Mutating a nanobody against a Gp49-like protein

The site on this Gp49-like PF05973 family protein from Bacteroidales mixed acidic side chains with aromatic ones across helices and strands. A binder had to cover the greasy surfaces without leaving neighbouring charges stripped of water and unpaired. All structures and binding effects here were computed, not measured.

Target sequence: MDEQIREIFYSEDYESFYSMLNVRQQEKYDYVEHIIKTQRIVNSKFIKKIEGSEFYEARISVGSDEYRTIVFAINASNFVDCSQVLFLNSFLKKDKKQYKKEVRKAEKLIEKYLED

Starting nanobody: QVQLQESGGGLVMTGGSLRLSCAVSGRVDEVRAYAWFRQAPGKEREFVSGMNLFSGSTYSADSVKDRFTISRDKTKNTVYLQMNSLKPEDTAVYYCAANRFGIREGDFGVSAFFYWGQGTQVTVSS

The two are predicted to dock like this:
């Protein structure tokens, strides 16, 4: 088994979305989570910086559907160096307006979690 | 903030049983995971058993699987560790821990928890 180099924490919003997925969808999510847990440098088809923010998007493809999870690197300024990440919210990608809404939602979630 | 206070430790004979309690106060509604850890003299703190509050799933270290059970009384805001068939190697200080994030099997490490109790000593004699 690949050695785990990152711990993933899950917001309630993420867990709620994940729980409504079917088995095939969950298997694809689990695969991307495994990649994030085990690879120092993650291919951009799985993880990518969101321009203009401190977040990353995890990218999950299920057939023709493209899902996104907003991810925050907790203990480093960049994804390569971090060992702890937080999965904030997840959604089926539709359009730019929805995407911006999800990023703003993530901003509110992170403020709640990091303020202690 | 979340405060944790362990109790129920003590001296017990090999083969005996003990139930540890962890009283939880403060922002209890924000907690999403609980765990028990233990630390024997000269050793690093190690995971014993944990619970994800969203899924209700529980997990235990292989060394205590089938002997130790984590549980929770929601009305009392208390987390328990039932320890059966105790062995001398179970002697340690036991710590209750909590986190505001969900944690899945395989990720229950010391670094995953932000709130800790003071610990309660369990001593198993032969």
């Amino acid at each position: 088994m690949d050695e785990q180099i990152r711990e993933i924490f899950y917001s309630e919003d993420y867990e709620s979305f994940y729980s409504m997925l079917n088995v095939r969808q969950q298997e694809k999510y689990d695969y991307v989570e495994h990649i994030i847990k085990t690879q120092r440098i993650v291919n951009s088809k799985f993880i990518k910086k969101i321009e203009g923010s401190e977040f990353y998007e995890a990218r999950i493809s299920v057939g023709s559907d493209e899902y996104r999870t907003i991810v925050f690197a907790i203990n480093a300024s960049n994804f390569v160096d971090c060992s702890q990440v937080l999965f904030l919210n997840s959604f089926l990608k539709k359009d730019k307006k929805q995407y911006k809404k999800e990023v703003r939602k993530a901003e509110k979630l992170i403020e709640k979690y990091l303020e202690d | 903030q979340v405060q944790l206070q362990e109790s129920g430790g003590g001296l017990v004979m090999t083969g005996g049983s003990l139930r540890l309690s962890c009283a939880v106060s403060g922002r209890v509604d924000e907690v999403r995971a609980y765990a028990w850890f233990r630390q024997a003299p000269g050793k690093e703190r190690e995971f014993v058993s944990g619970m994800n509050l969203f899924s209700g799933s529980t997990y235990s270290a292989d060394s205590v699987k089938d002997r130790f059970t984590i549980s929770r009384d929601k009305t009392k805001n208390t987390v328990y560790l039932q320890m059966n068939s105790l062995k001398p190697e179970d002697t340690a200080v036991y710590y209750c821990a909590a986190n505001r994030f969900g944690i899945r099997e395989g990720d229950f490490g010391v670094s995953a928890f932000f709130y800790w109790g003071q610990g309660t000593q369990v001593t198993v004699s032969s």

Numbering ran sequentially along each chain, without an antibody scheme. In the starting model, the binder's CDR3 loop lay along target strand residues E7 to Y10, while its R32 (CDR1) and F54 (CDR2) met the adjoining helix. Mutations were in CDR3 unless noted.

1. Adding G102→Y/G106→F/F113→L to the binder was predicted to tighten binding. Y102 kept glycine's backbone hydrogen bond to target Y10, laid its ring against Y10, S11, E12 and E15, and hydrogen-bonded to E12. Binder L113 gained packing on target F9 and I74, while F106 found no lasting partner. The added coverage plausibly helped, though no mutation was isolated. All three were carried forward.

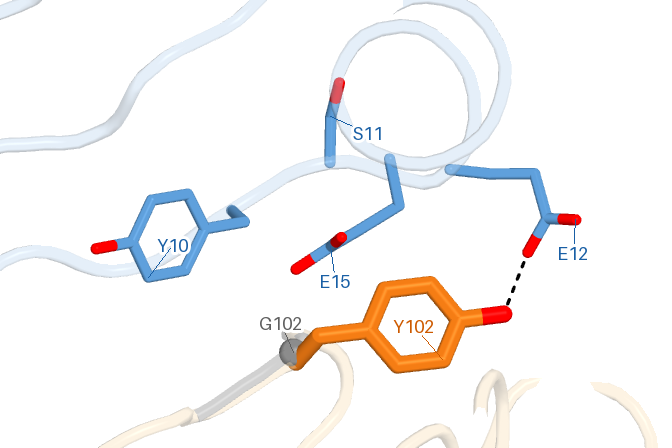
G102→Y beside target Y10, S11, E12 and E15, with the old side chain gray, the new one orange and target residues blue. Here and below, any dashes link polar atoms that lie close in one sampled model; a bond that most other predictions lack is treated as absent in the text.

2. Y102→T/V110→T appeared detrimental to predicted binding. T102 hydrogen-bonded to target E15 and the Y10 backbone, but gave up the ring's broad packing and its bond to E12. Position 110 only grazed the target either way, making the lost ring the likelier cause.

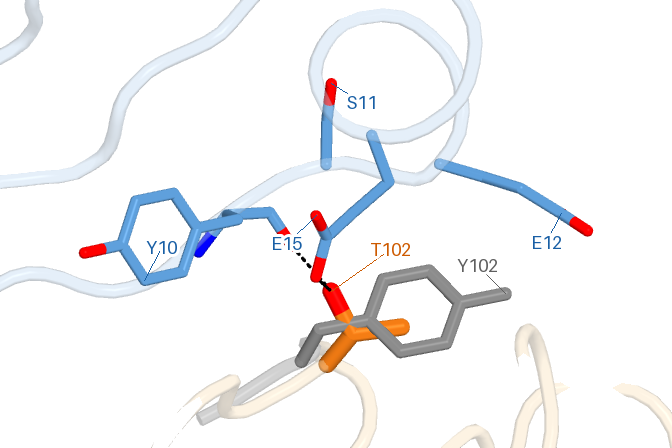
Y102→T with target Y10, S11, E12 and E15.

3. Introducing Y102→E sharply lowered predicted affinity. The candidate had no reliable placement on the target, so its contacts could not be read. A carboxylate in place of the ring would probably have been repelled by target E12 and E15.

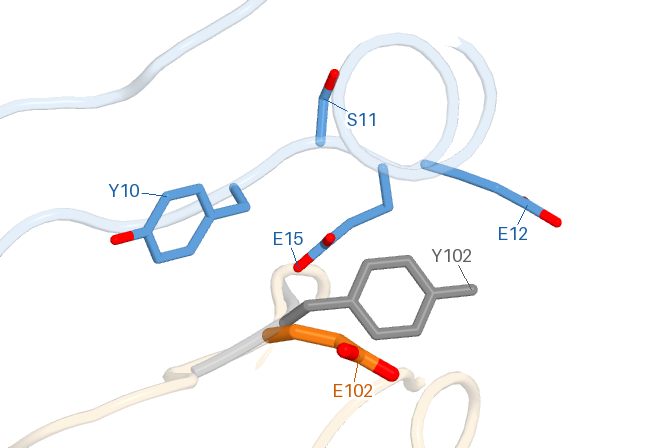
Y102→E with target Y10, S11, E12 and E15.

4. Relative to the best design so far, R104→K/F108→Y left the modelled association about the same. K104 kept arginine's packing on target Y10 and salt bridge to E33, but lost Y18 and E15. Y108 touched only E7, where phenylalanine had spanned target Q4 to E7. The shed contacts seemed dispensable, but the pair was not adopted.

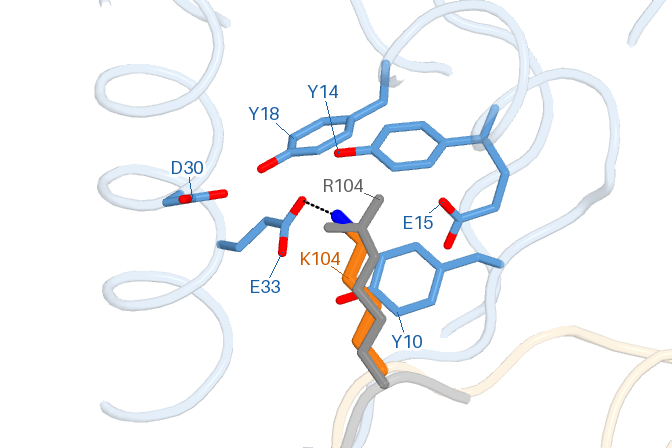
R104→K with target Y10, Y14, E15, Y18, D30 and E33.

5. The Y102→M variant was predicted to perform far worse than the best design so far. No trustworthy complex emerged. Methionine offered neither the flat ring nor the hydroxyl, suggesting that greasy bulk alone did not suit the polar surface around target E12.

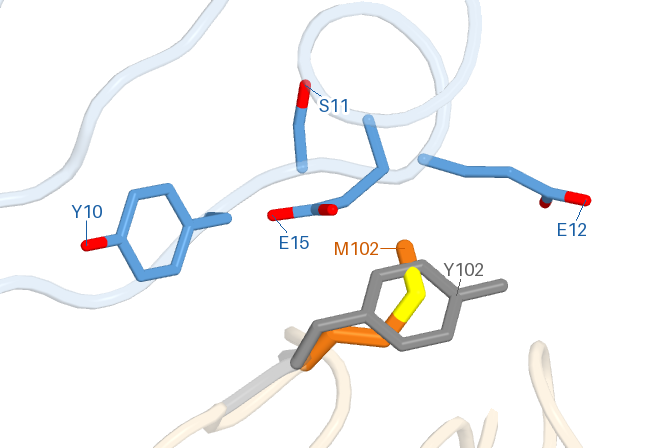
Y102→M with target Y10, S11, E12 and E15.

6. Adding G109→T/S111→G was expected to make binding tighter. Where glycine had merely brushed target E7, T109 packed against it and formed a hydrogen bond. G111 still bonded to target Q84, through its backbone, and binder D107 regained a salt bridge to target K37. The threonine looked the likelier contributor, and both mutations were kept.

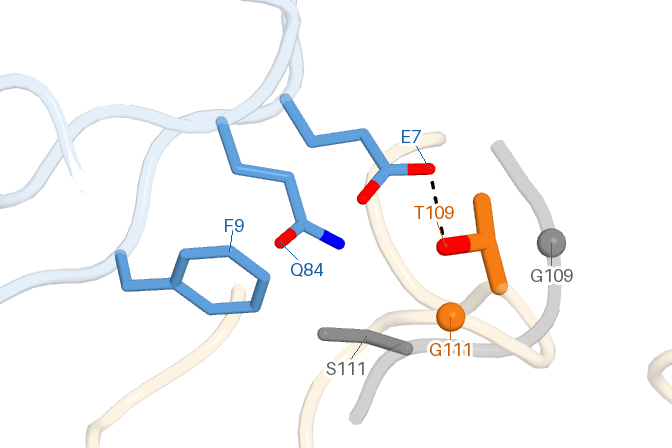
S111→G and G109→T with target E7, F9 and Q84.

7. R100→N/L113→F appeared to harm computed binding. R100 had packed on target Y113 and D116, hydrogen-bonded to the Y113 backbone and formed a salt bridge with D116. The shorter, neutral asparagine held none of these. Binder position 113 lost only a glancing touch on target I74, pointing to the arginine as the main loss.

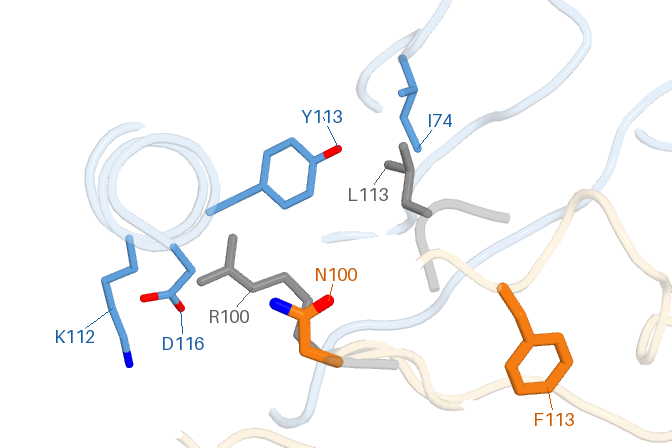
R100→N and L113→F with target I74, K112, Y113 and D116.

8. Introducing R100→Y/F101→Y greatly lowered modelled affinity. Y101 preserved phenylalanine's packing on target F9, L86 and Y113 and added a hydrogen bond to the Y113 backbone. Y100, however, only skimmed target Y113 and D116, and the Y102 bond to target E12 disappeared. A ring apparently could not replace arginine's charge, though Y101 may have shared the blame.

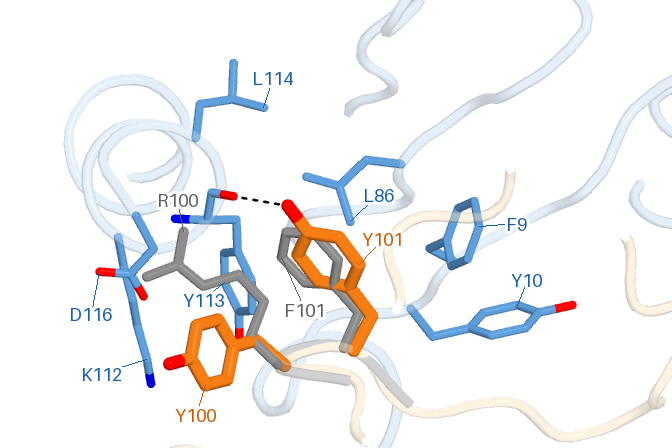
F101→Y and R100→Y with target F9, L86, Y113 and D116.

9. Relative to the best design so far, F54→M/Y102→F/L113→H greatly weakened the predicted association. In CDR2, M54 kept target E15 but traded S16 and S19 for E12. F102 packed like tyrosine but had no hydroxyl for target E12, and H113 settled against target I74. Either the missing hydroxyl or the lost CDR2 ring could have mattered; the effects were not separable.

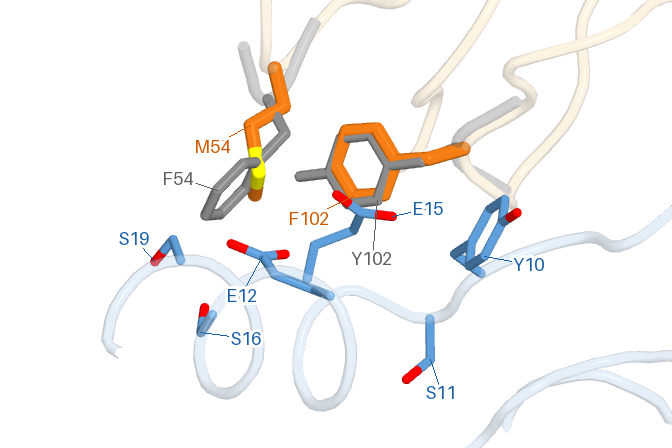
Y102→F and F54→M with target Y10, S11, E12, E15, S16 and S19.

10. The Y102→S variant was predicted to perform worse against the target. Like threonine, serine hydrogen-bonded to target E15 and the Y10 backbone, but the ring's packing and the bond to E12 were gone. A small hydroxyl side chain seemed enough to hold the pose without matching tyrosine.

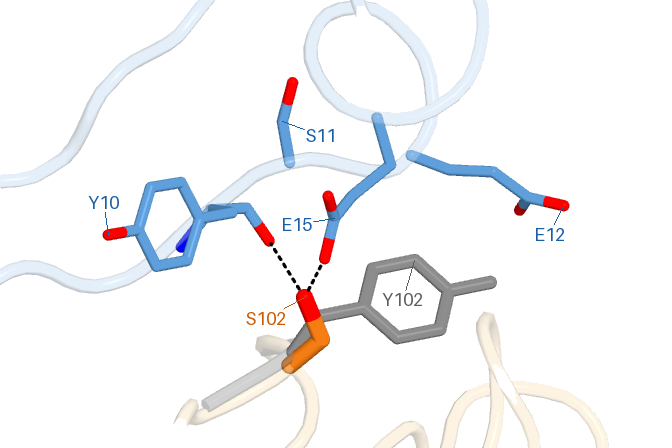
Y102→S with target Y10, S11, E12 and E15.

11. Adding Y102→W/L113→F was expected to make binding far weaker. The model could not settle on a bound arrangement. Phenylalanine at binder position 113 had been compatible with docking before, so the larger indole, perhaps ill-fitted to the surface from target Y10 to E15, was the stronger suspect.

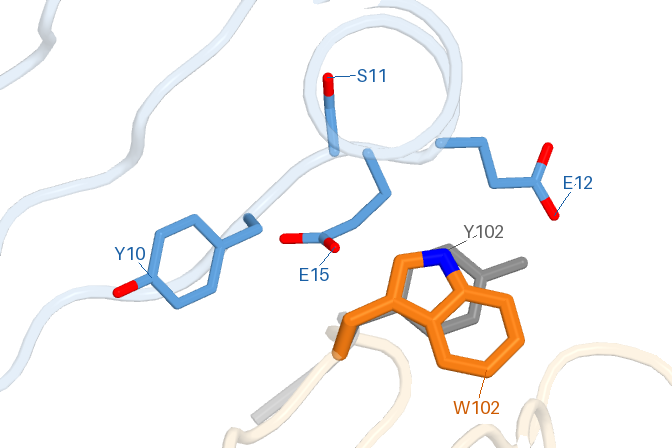
Y102→W with target Y10, S11, E12 and E15.

12. R32→D/T109→K appeared strongly detrimental to predicted binding. The charge reversal in CDR1 removed the salt bridge to target E12. K109 lay against target E7 without threonine's hydrogen bond or a salt bridge in its place. Binder R100 also shifted from target Y113 to the K112 backbone. Any of these losses could have contributed.

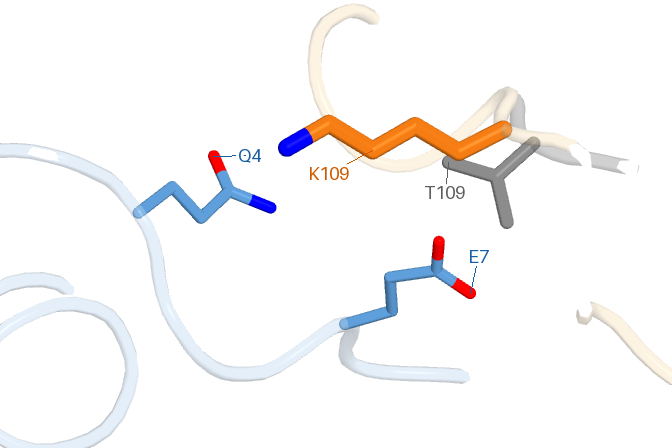
T109→K with target Q4 and E7.

13. Introducing Y102→S/I103→N/R104→K lowered computed affinity. S102 again gave up the ring's packing. N103 stayed on target F9 and added hydrogen bonds to E7 and the I8 backbone, while K104 paired with target D30 and E33 rather than E15 and E33. Serine alone had also scored as a loss, so the new polar contacts evidently did not rescue it.

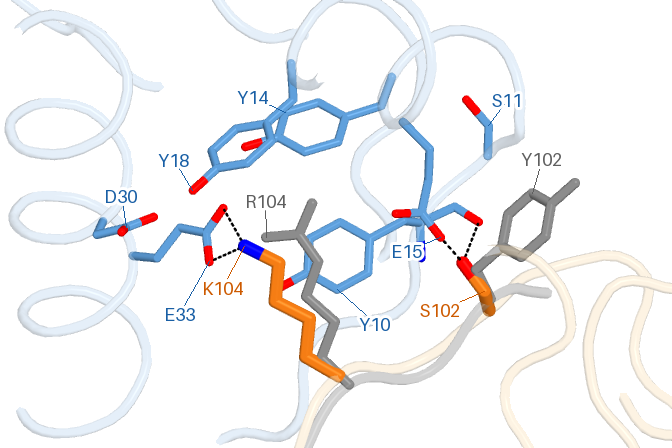
Y102→S and R104→K with target Y10, S11, E15, Y18, D30 and E33.

14. Relative to the best design so far, R104→M/G111→F greatly weakened the modelled association. No dependable binding geometry was found. Methionine removed the charge that had paired with target E15 and E33, and phenylalanine added bulk where glycine's backbone had met target Q84. This candidate could not distinguish the two.

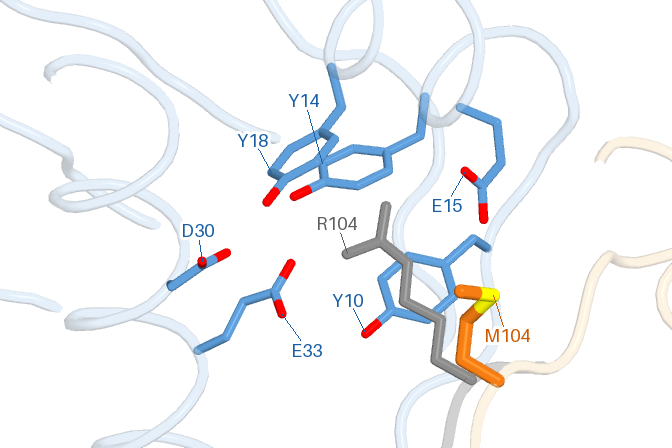
R104→M with target Y10, E15, Y18, D30 and E33.

15. The variant with R104→M alone was predicted to perform far worse than the best design so far. Its placement was again uncertain, so this mutation sufficed without F111. Since lysine had been tolerated, a positive charge facing target E33 seemed to be what the position needed.

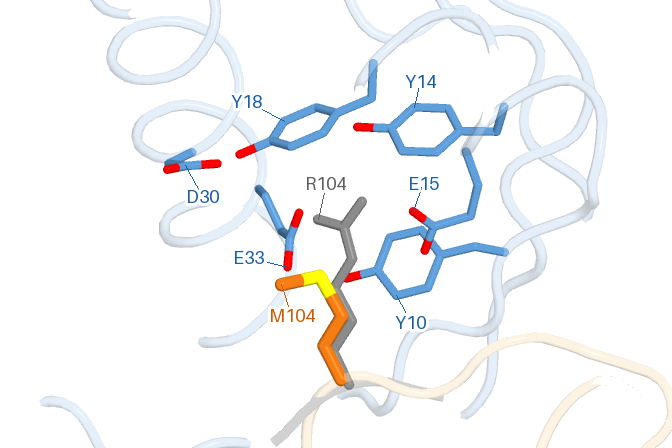
R104→M with target Y10, E15, Y18, D30 and E33.

16. Adding I103→L was expected to make binding far tighter. Both isomers packed on target F9, so that contact did not explain the gain. Elsewhere, binder N52 bonded to target E15, D107 to the target I8 backbone, and L113 packed on target F9. Moving the branch away from the backbone may have let the loop seat better. Leucine was carried forward.

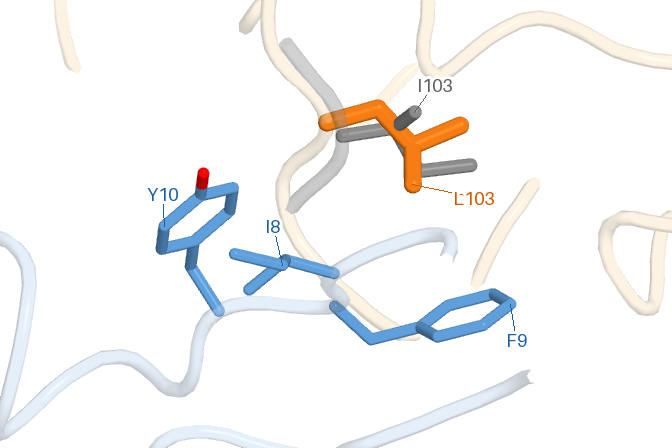
I103→L with target I8, F9 and Y10.

17. R100→L appeared highly detrimental to computed binding. Leucine lost the hold on target Y113 and the salt bridge to D116, which it only grazed. Binder D107 also lost its bond to target I8 and came near the like-charged E7. Together with the asparagine and tyrosine candidates, this suggested a need for arginine's long, charged, hydrogen-bonding side chain.

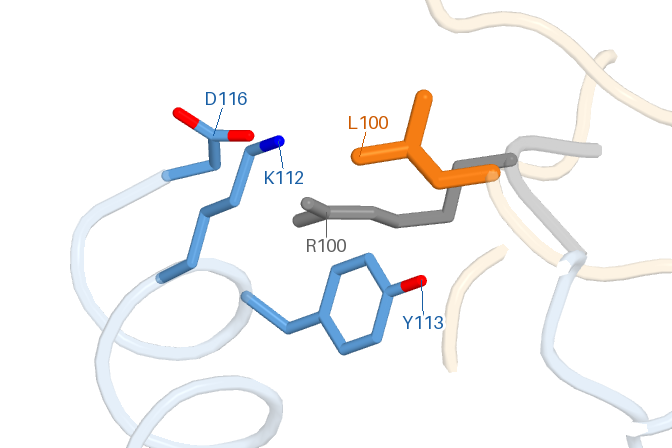
R100→L with target K112, Y113 and D116.

18. Introducing E105→P/F106→G/G111→S raised predicted affinity. The restored S111 hydrogen-bonded to target E7 while keeping the backbone bond to Q84, and binder F114 gained packing on target F9. Neither P105 nor G106 held the target, giving up a faint contact with K37 and a backbone bond to Q4. Proline and glycine may have favoured the loop's turn, though none of the mutations was tested alone. All were kept.

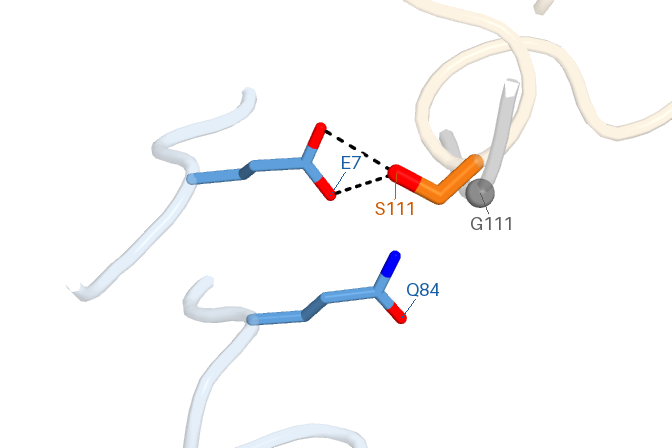
G111→S with target E7 and Q84.

That candidate was the best overall, with a confidently modelled interface and far better predicted binding than the start. Its net mutations were G102→Y/I103→L/E105→P/G109→T/F113→L.

Final nanobody: QVQLQESGGGLVMTGGSLRLSCAVSGRVDEVRAYAWFRQAPGKEREFVSGMNLFSGSTYSADSVKDRFTISRDKTKNTVYLQMNSLKPEDTAVYYCAANRFYLRPGDFTVSALFYWGQGTQVTVSS

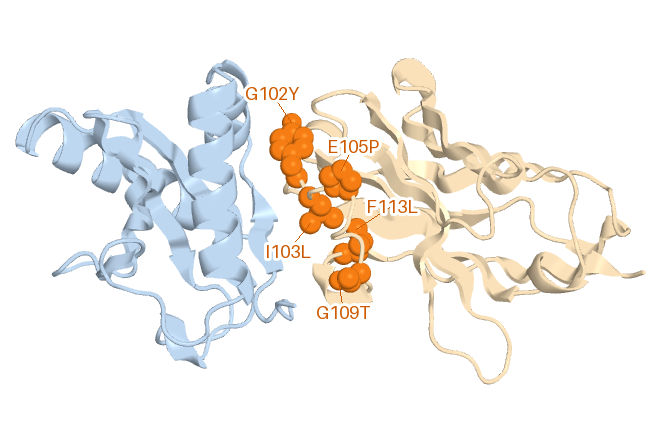
The final complex, with the target pale blue, the binder pale orange and side chains differing from the start as orange spheres.

The predictions favoured a binder that covered target F9 with nonpolar side chains and supplied partners for the surrounding acids. Binder F101, L103, A112 and F114 gathered on F9, with leucine much preferred to isoleucine at 103, while F54 rested on the helix at target E15, S16 and S19. Position 102 did best with tyrosine, combining a backbone bond to target Y10, ring packing and a hydroxyl for E12.

Among the binder's polar positions, the models favoured arginine at 100 beside target Y113, a positive charge at 104 for target E33, and probably R32 for target E12. Small hydroxyl side chains at 109 and 111 suited target E7, and D107 paired with target K37. The changes to avoid, by these predictions, were neutral replacements at 100 or 104, an acid at 102 or probably 32, and trading the tyrosine at 102 for something smaller, bulkier or purely hydrophobic.